User: The target is a Nif11 domain-containing protein from Microcystis: MSIEAVRRFNEIAESDLDIQSRLEATTGVRSLIALTVGVASEIGFSFTADDLEQYYAQESRKVPDVSLRNVMFLTRSSNAIESEPKVCDRLPYLAREICLRLGY

The starting binder is an antibody Fv: VH: EVQLVQSGAEVKKPGESLKISCKGSGYNFTRSWIGWVRQMPGKGLEWMGIIYLYNSGTRYSPSFQGQVTISADKSISTAYLQWSSLKASDTAMYYCARGFGRITKGRGRSYWGQGTLVTVSS VL: QSVLTQPPSVSGAPGQRVTISCTGSSSNIGGGYGVHWYQQLPGTAPKLLIYGDDNRPSGVPDRFSGSKSGTSASLAITGLQSEDEADYYCQSYDLSLRAYVFGGGTKLTVL

Where do they meet?

Advisor: The antibody loops gather around target Asp18, Arg22, Glu24 and Ala25, while CDR-H3 also reaches target Glu84, Glu97 and Leu100. Numbering is sequential along each chain, and binder residues are marked VH or VL. Every structure and outcome here is computed, and none has been confirmed by experiment.

User: What does VL His36→Asp do?

Advisor: This CDR-L1 histidine only grazes target Thr27. The variant is predicted to bind far more weakly than the start and has no reliable pose. So light a contact does not explain the loss, though an added negative charge may suit this largely acidic site poorly.

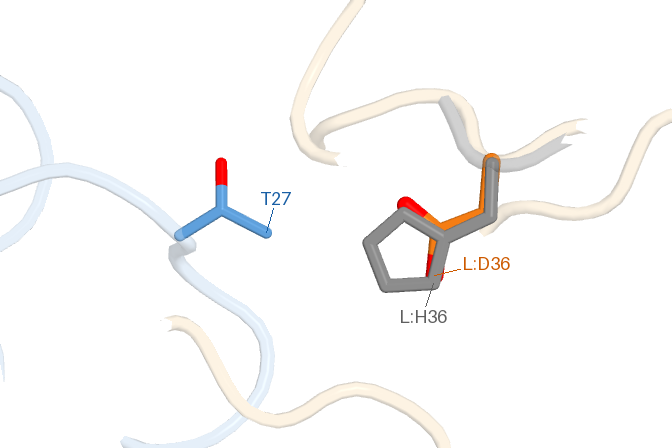
VL His36→Asp is overlaid on the earlier pose, with the old side chain gray, the new one orange and target Thr27 blue. Each close-up shows one of several predicted models, with close polar atoms joined by dashes; a bond that most other predictions lack is treated as absent in the text.

User: And VL Tyr33→Val + VL Gly52→Arg?

Advisor: The CDR-L1 tyrosine rests on target Ala25, and the CDR-L2 glycine brushes target Thr27. The calculation disfavors the pair, leaving the binder's placement uncertain. Lost aromatic packing or crowding by arginine could be responsible.

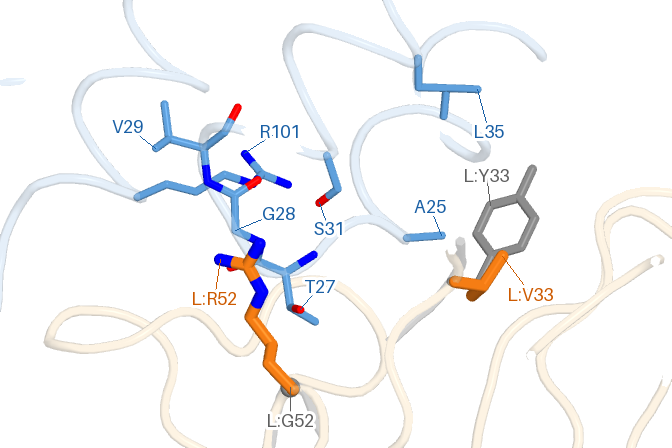
VL Tyr33→Val + VL Gly52→Arg is laid onto the earlier pose, near target residues including Ala25 and Thr27.

User: What about VH Asn55→Thr?

Advisor: This CDR-H2 asparagine makes marginal contact with target Gln20. Threonine is strongly disfavored by the calculation, and no dependable pose emerges. The contacts offer little explanation, but a side chain that branches near the backbone might distort the loop.

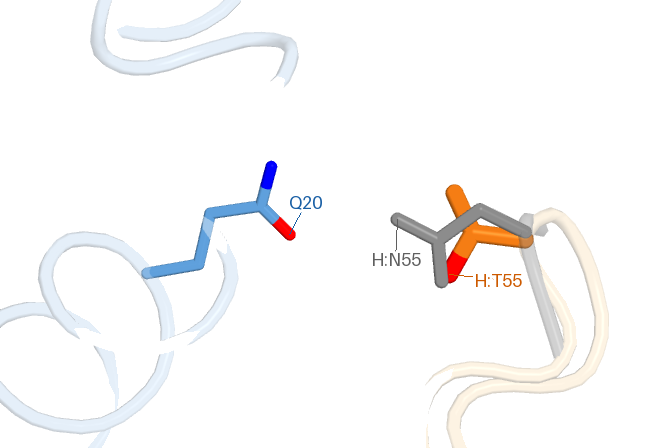
VH Asn55→Thr appears on the earlier pose beside target Gln20.

User: How does VH Arg107→His fare?

Advisor: The arginine, in CDR-H3, skims target Ile81 and Glu82. Predicted binding is about the same, so the start remains the running best. Histidine lies against target Pro85, and VL Tyr93 gains contact with target Arg22, apparently without net benefit.

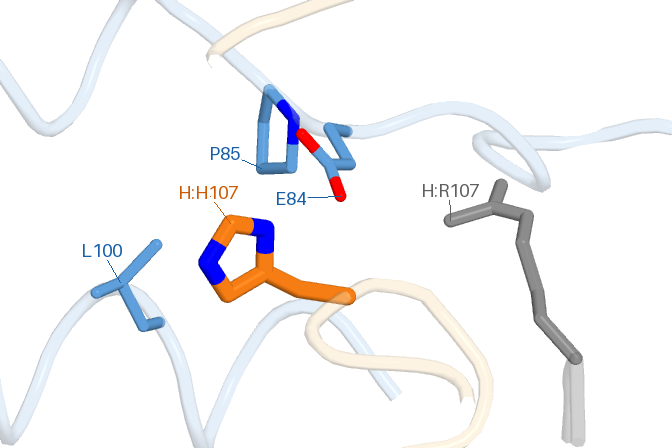
VH Arg107→His is shown with target Glu84, Pro85 and Leu100, the old binder laid onto the new pose.

User: What happens with VH Arg59→Lys + VL Tyr93→Arg?

Advisor: The CDR-H2 arginine forms a salt bridge with target Asp18, and the CDR-L3 tyrosine covers target Ala25. This variant is predicted to bind much more weakly and cannot be placed reliably. Lysine keeps the charge with less reach, while the new arginine puts a charge where a ring met a nonpolar side chain. Either could contribute.

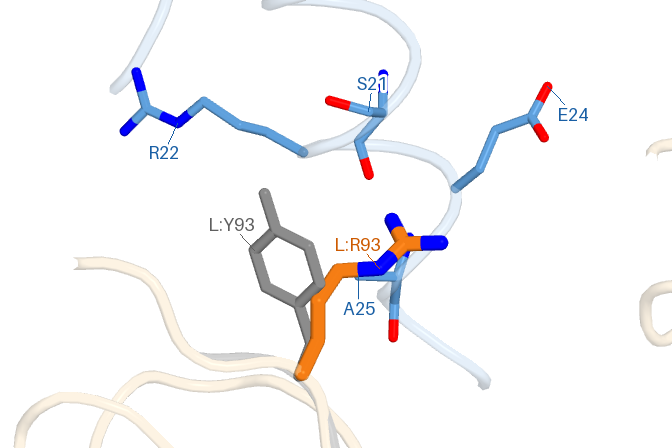
VL Tyr93→Arg is overlaid on the earlier pose with target Ser21, Arg22, Glu24 and Ala25.

User: And VH Arg102→Leu?

Advisor: This CDR-H3 arginine forms salt bridges with target Glu24 and Glu97, plus a backbone hydrogen bond with the former. It also lies against target Leu100 and the like-charged Arg101. Leucine is disfavored by the calculation, with no trustworthy pose. Losing the charge pairing probably outweighs any relief from repulsion.

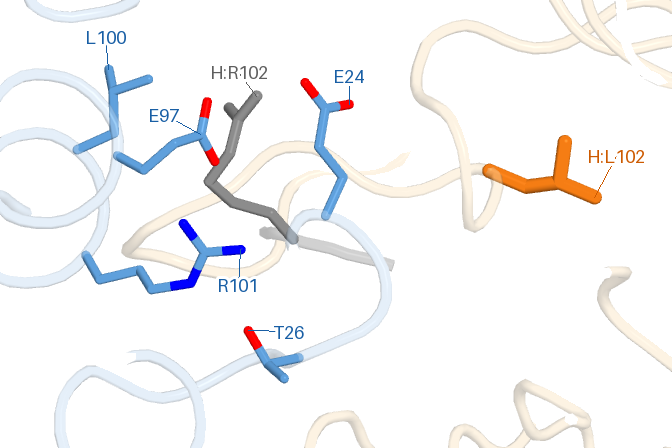
VH Arg102→Leu appears on the earlier pose among target Glu24, Thr26, Glu97, Leu100 and Arg101.

User: What does VL Leu95→Asp do?

Advisor: The leucine, in CDR-L3, leans on target Arg22. The variant is predicted to bind more tightly and becomes the running best. Aspartate forms a salt bridge with that arginine, suggesting that this basic spot prefers a complementary charge to a nonpolar neighbor. The pose also shifts, bringing VL Tyr93 onto target Arg22 and VH Thr104 onto target Leu100. VH Arg98 loses its salt bridge with target Glu84, and VH Arg102 gives up its backbone hydrogen bond but escapes the charge of target Arg101.

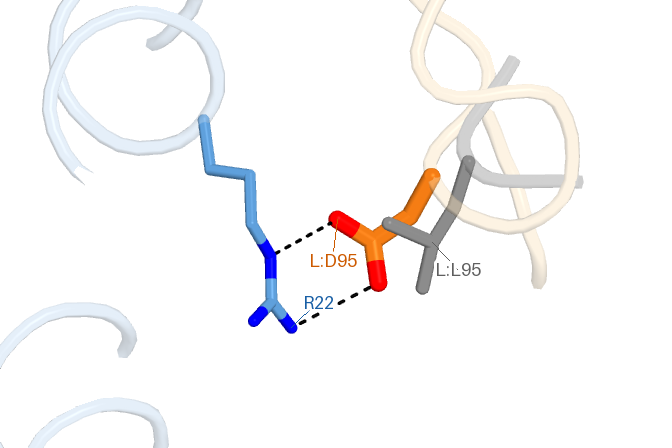
VL Leu95→Asp is shown beside target Arg22.

User: What about VH Trp33→Ser?

Advisor: In the running best, this CDR-H1 tryptophan has no consistent target contact. The calculation is indifferent to serine, which is not kept. Serine makes no lasting contact either, and although a shifted pose lets VH Asn55 hydrogen-bond to target Gln20 and adds packing elsewhere, no advantage follows.

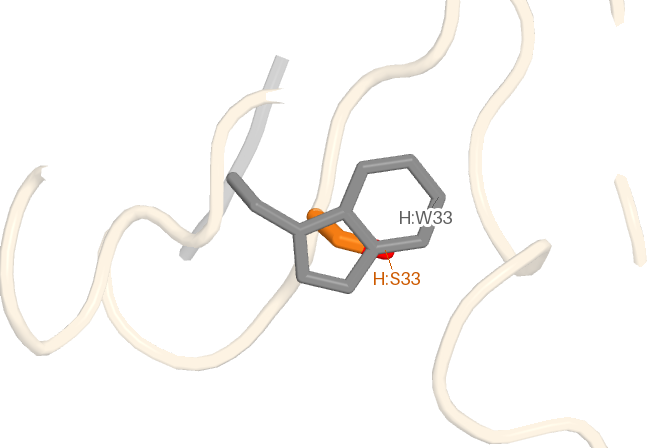
VH Trp33→Ser is shown with no target residue near enough to draw.

User: How does VH Leu53→Pro + VL Gly32→Tyr fare?

Advisor: The CDR-H2 leucine has no regular partner, and the CDR-L1 glycine just reaches target Thr26 and Ser31. The calculation favors the pair, and both substitutions carry forward. Tyrosine settles against target Ser31, Ala34 and Leu35, while proline makes no persistent contact. As the pose moves, VH Trp33 meets target Leu17 and hydrogen-bonds to target Glu24, though VH Arg102 loses its bridge to target Glu97. The gain could come from added helix packing, a stiffer CDR-H2 or both.

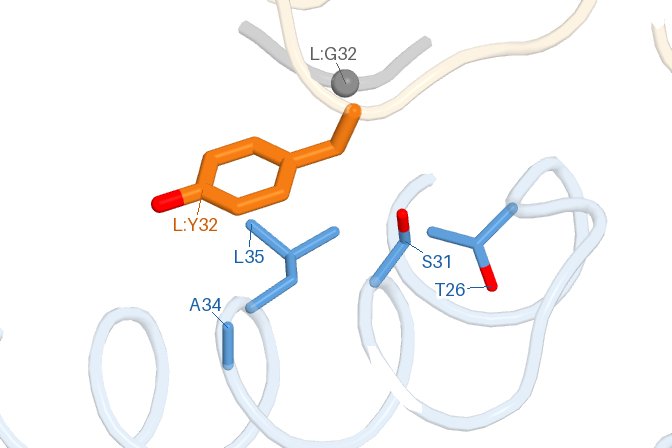
VL Gly32→Tyr is shown with target Thr26, Ser31, Ala34 and Leu35.

User: And VH Trp33→Lys?

Advisor: The tryptophan now touches target Leu17 and Glu24. With lysine, the design is predicted to bind more tightly, making it the running best. Lysine keeps the contact with target Leu17, hydrogen-bonds to target Gln20 and forms a salt bridge with target Glu24. Its hydrocarbon stem and charged tip seem to match this mixed surface. The pose adjusts too, pairing VH Arg102 with target Glu97 again, VL Arg98 with target Glu42, and VH Asn55 with the backbone of target Ser15.

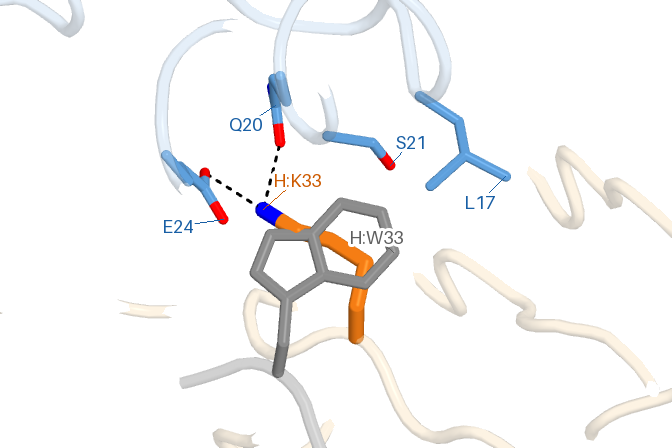
VH Trp33→Lys is shown among target Leu17, Gln20, Ser21 and Glu24.

User: What happens with VL Tyr100→His?

Advisor: This CDR-L3 tyrosine lightly touches target Ser21. Predicted binding hardly changes, and the running best stands. Histidine finds no stable contact, so the position appears peripheral in this pose.

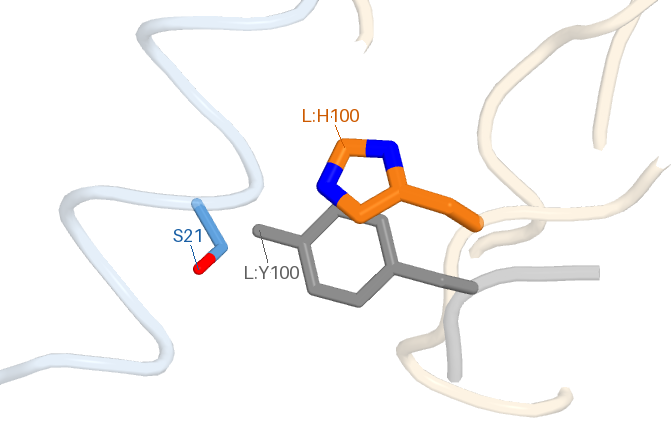
VL Tyr100→His is shown beside target Ser21.

User: What about VH Arg107→Tyr?

Advisor: The arginine now lies against target Glu84, Pro85 and Leu100, with a salt bridge to the glutamate and a hydrogen bond to the proline's backbone. Tyrosine is neither favored nor disfavored by the calculation, so arginine stays. The ring retains contact with target Glu84 and Leu100, and its packing may offset the lost polar bonds.

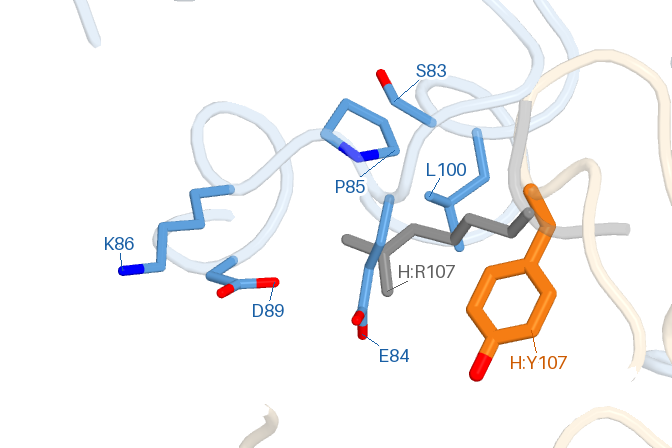
VH Arg107→Tyr is shown near target residues including Glu84, Pro85 and Leu100.

User: And VH Thr58→Ile + VL Tyr32→Ala?

Advisor: The CDR-H2 threonine grazes target Leu17, while the tyrosine covers target Ser31, Ala34 and Leu35. The variant is predicted to bind about as tightly and is not adopted. Isoleucine remains marginal, and alanine keeps only target Leu35. The ring therefore seems dispensable here, unless isoleucine compensates for its loss.

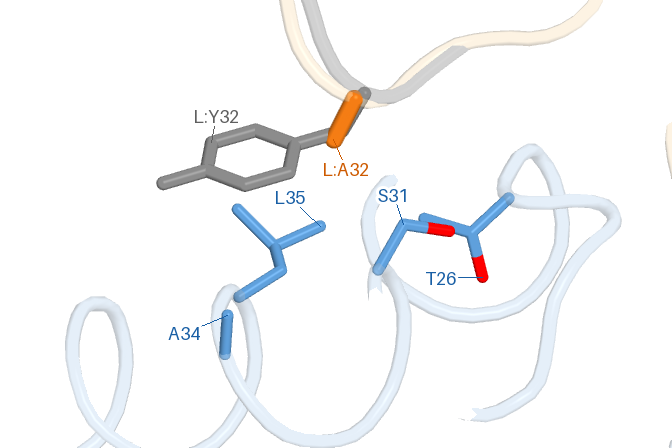
VL Tyr32→Ala is shown with target Thr26, Ser31, Ala34 and Leu35.

User: What does VH Arg31→Asp + VL Ser58→Lys do?

Advisor: The CDR-H1 arginine has no persistent contact, and the CDR-L2 serine brushes target Glu82. The calculation finds little difference, and neither substitution is kept. VH Ile103 gains contact with target Ala25, but neither new side chain engages the target steadily, which may be why their charges matter little.

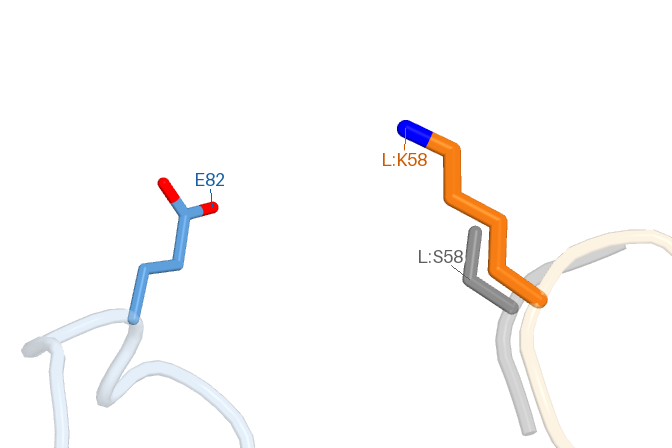
VL Ser58→Lys is shown with target Glu82.

User: How does VH Arg59→Leu fare?

Advisor: The arginine rests on target Leu17 and bridges to target Asp18. Predicted binding stays level, leaving the running best in place. Leucine fits against both residues without a salt bridge, suggesting that nonpolar packing can serve about equally well.

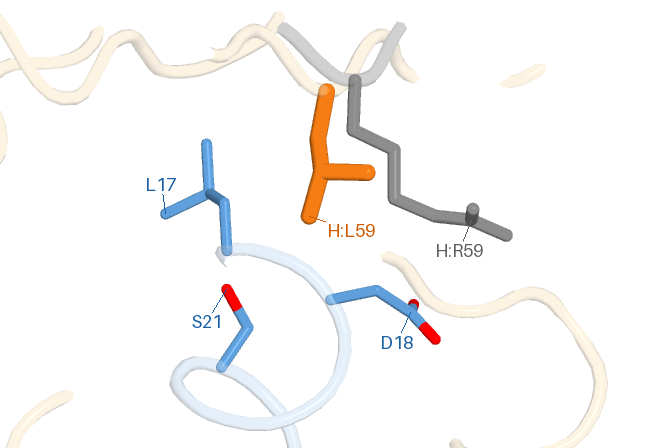
VH Arg59→Leu is shown with target Leu17, Asp18 and Ser21.

User: And VH Lys105→Ala?

Advisor: This CDR-H3 lysine only skims target Leu100. The calculation treats alanine as roughly equivalent, so lysine is retained. Alanine brushes target Leu100 and Arg101, and contacts gained elsewhere, including a salt bridge from VH Arg98 to target Glu84, bring no net improvement. The lysine side chain probably contributes little.

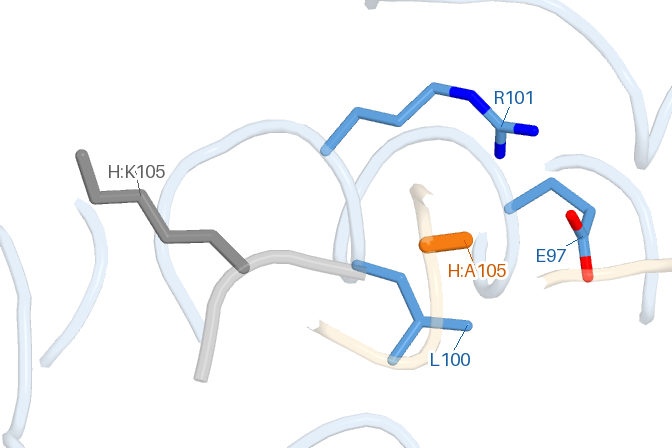
VH Lys105→Ala is shown with target Glu97, Leu100 and Arg101, the old binder laid onto the new pose.

User: Which design is best overall?

Advisor: It carries VH Trp33→Lys + VH Leu53→Pro + VL Gly32→Tyr + VL Leu95→Asp. It is predicted to bind far more tightly than the start, with a confidently modelled interface.

Its sequence is: VH: EVQLVQSGAEVKKPGESLKISCKGSGYNFTRSKIGWVRQMPGKGLEWMGIIYPYNSGTRYSPSFQGQVTISADKSISTAYLQWSSLKASDTAMYYCARGFGRITKGRGRSYWGQGTLVTVSS VL: QSVLTQPPSVSGAPGQRVTISCTGSSSNIGGYYGVHWYQQLPGTAPKLLIYGDDNRPSGVPDRFSGSKSGTSASLAITGLQSEDEADYYCQSYDDSLRAYVFGGGTKLTVL

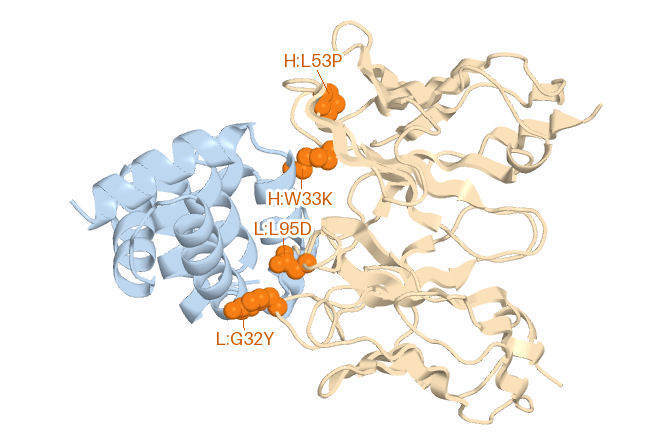
The whole final complex shows the target in pale blue and the binder in pale orange, with side chains that differ from the start as orange spheres.

User: What does this target want from a binder?

Advisor: The predictions favor locally matched charges: an acid at VL 95 for target Arg22, lysine at VH 33 for target Glu24, and arginine at VH 102 for target Glu24 and Glu97. Around these, VL Tyr33 and VL Tyr93 supply aromatic packing on target Ala25. VH Pro53 and VL Tyr32 are favored together, though the ring may be unnecessary. VH 59 and VH 107 tolerate trading a salt bridge for packing, with leucine and tyrosine respectively.

Judged on the starting design, the calculation argues against aspartate at VL 36, threonine at VH 55 and leucine at VH 102. It also disfavors the variants that remove VL Tyr33 or VL Tyr93, though each includes another substitution. Light contact alone does not make a position safe to change, so the predictions favor keeping VL His36 and VH Asn55.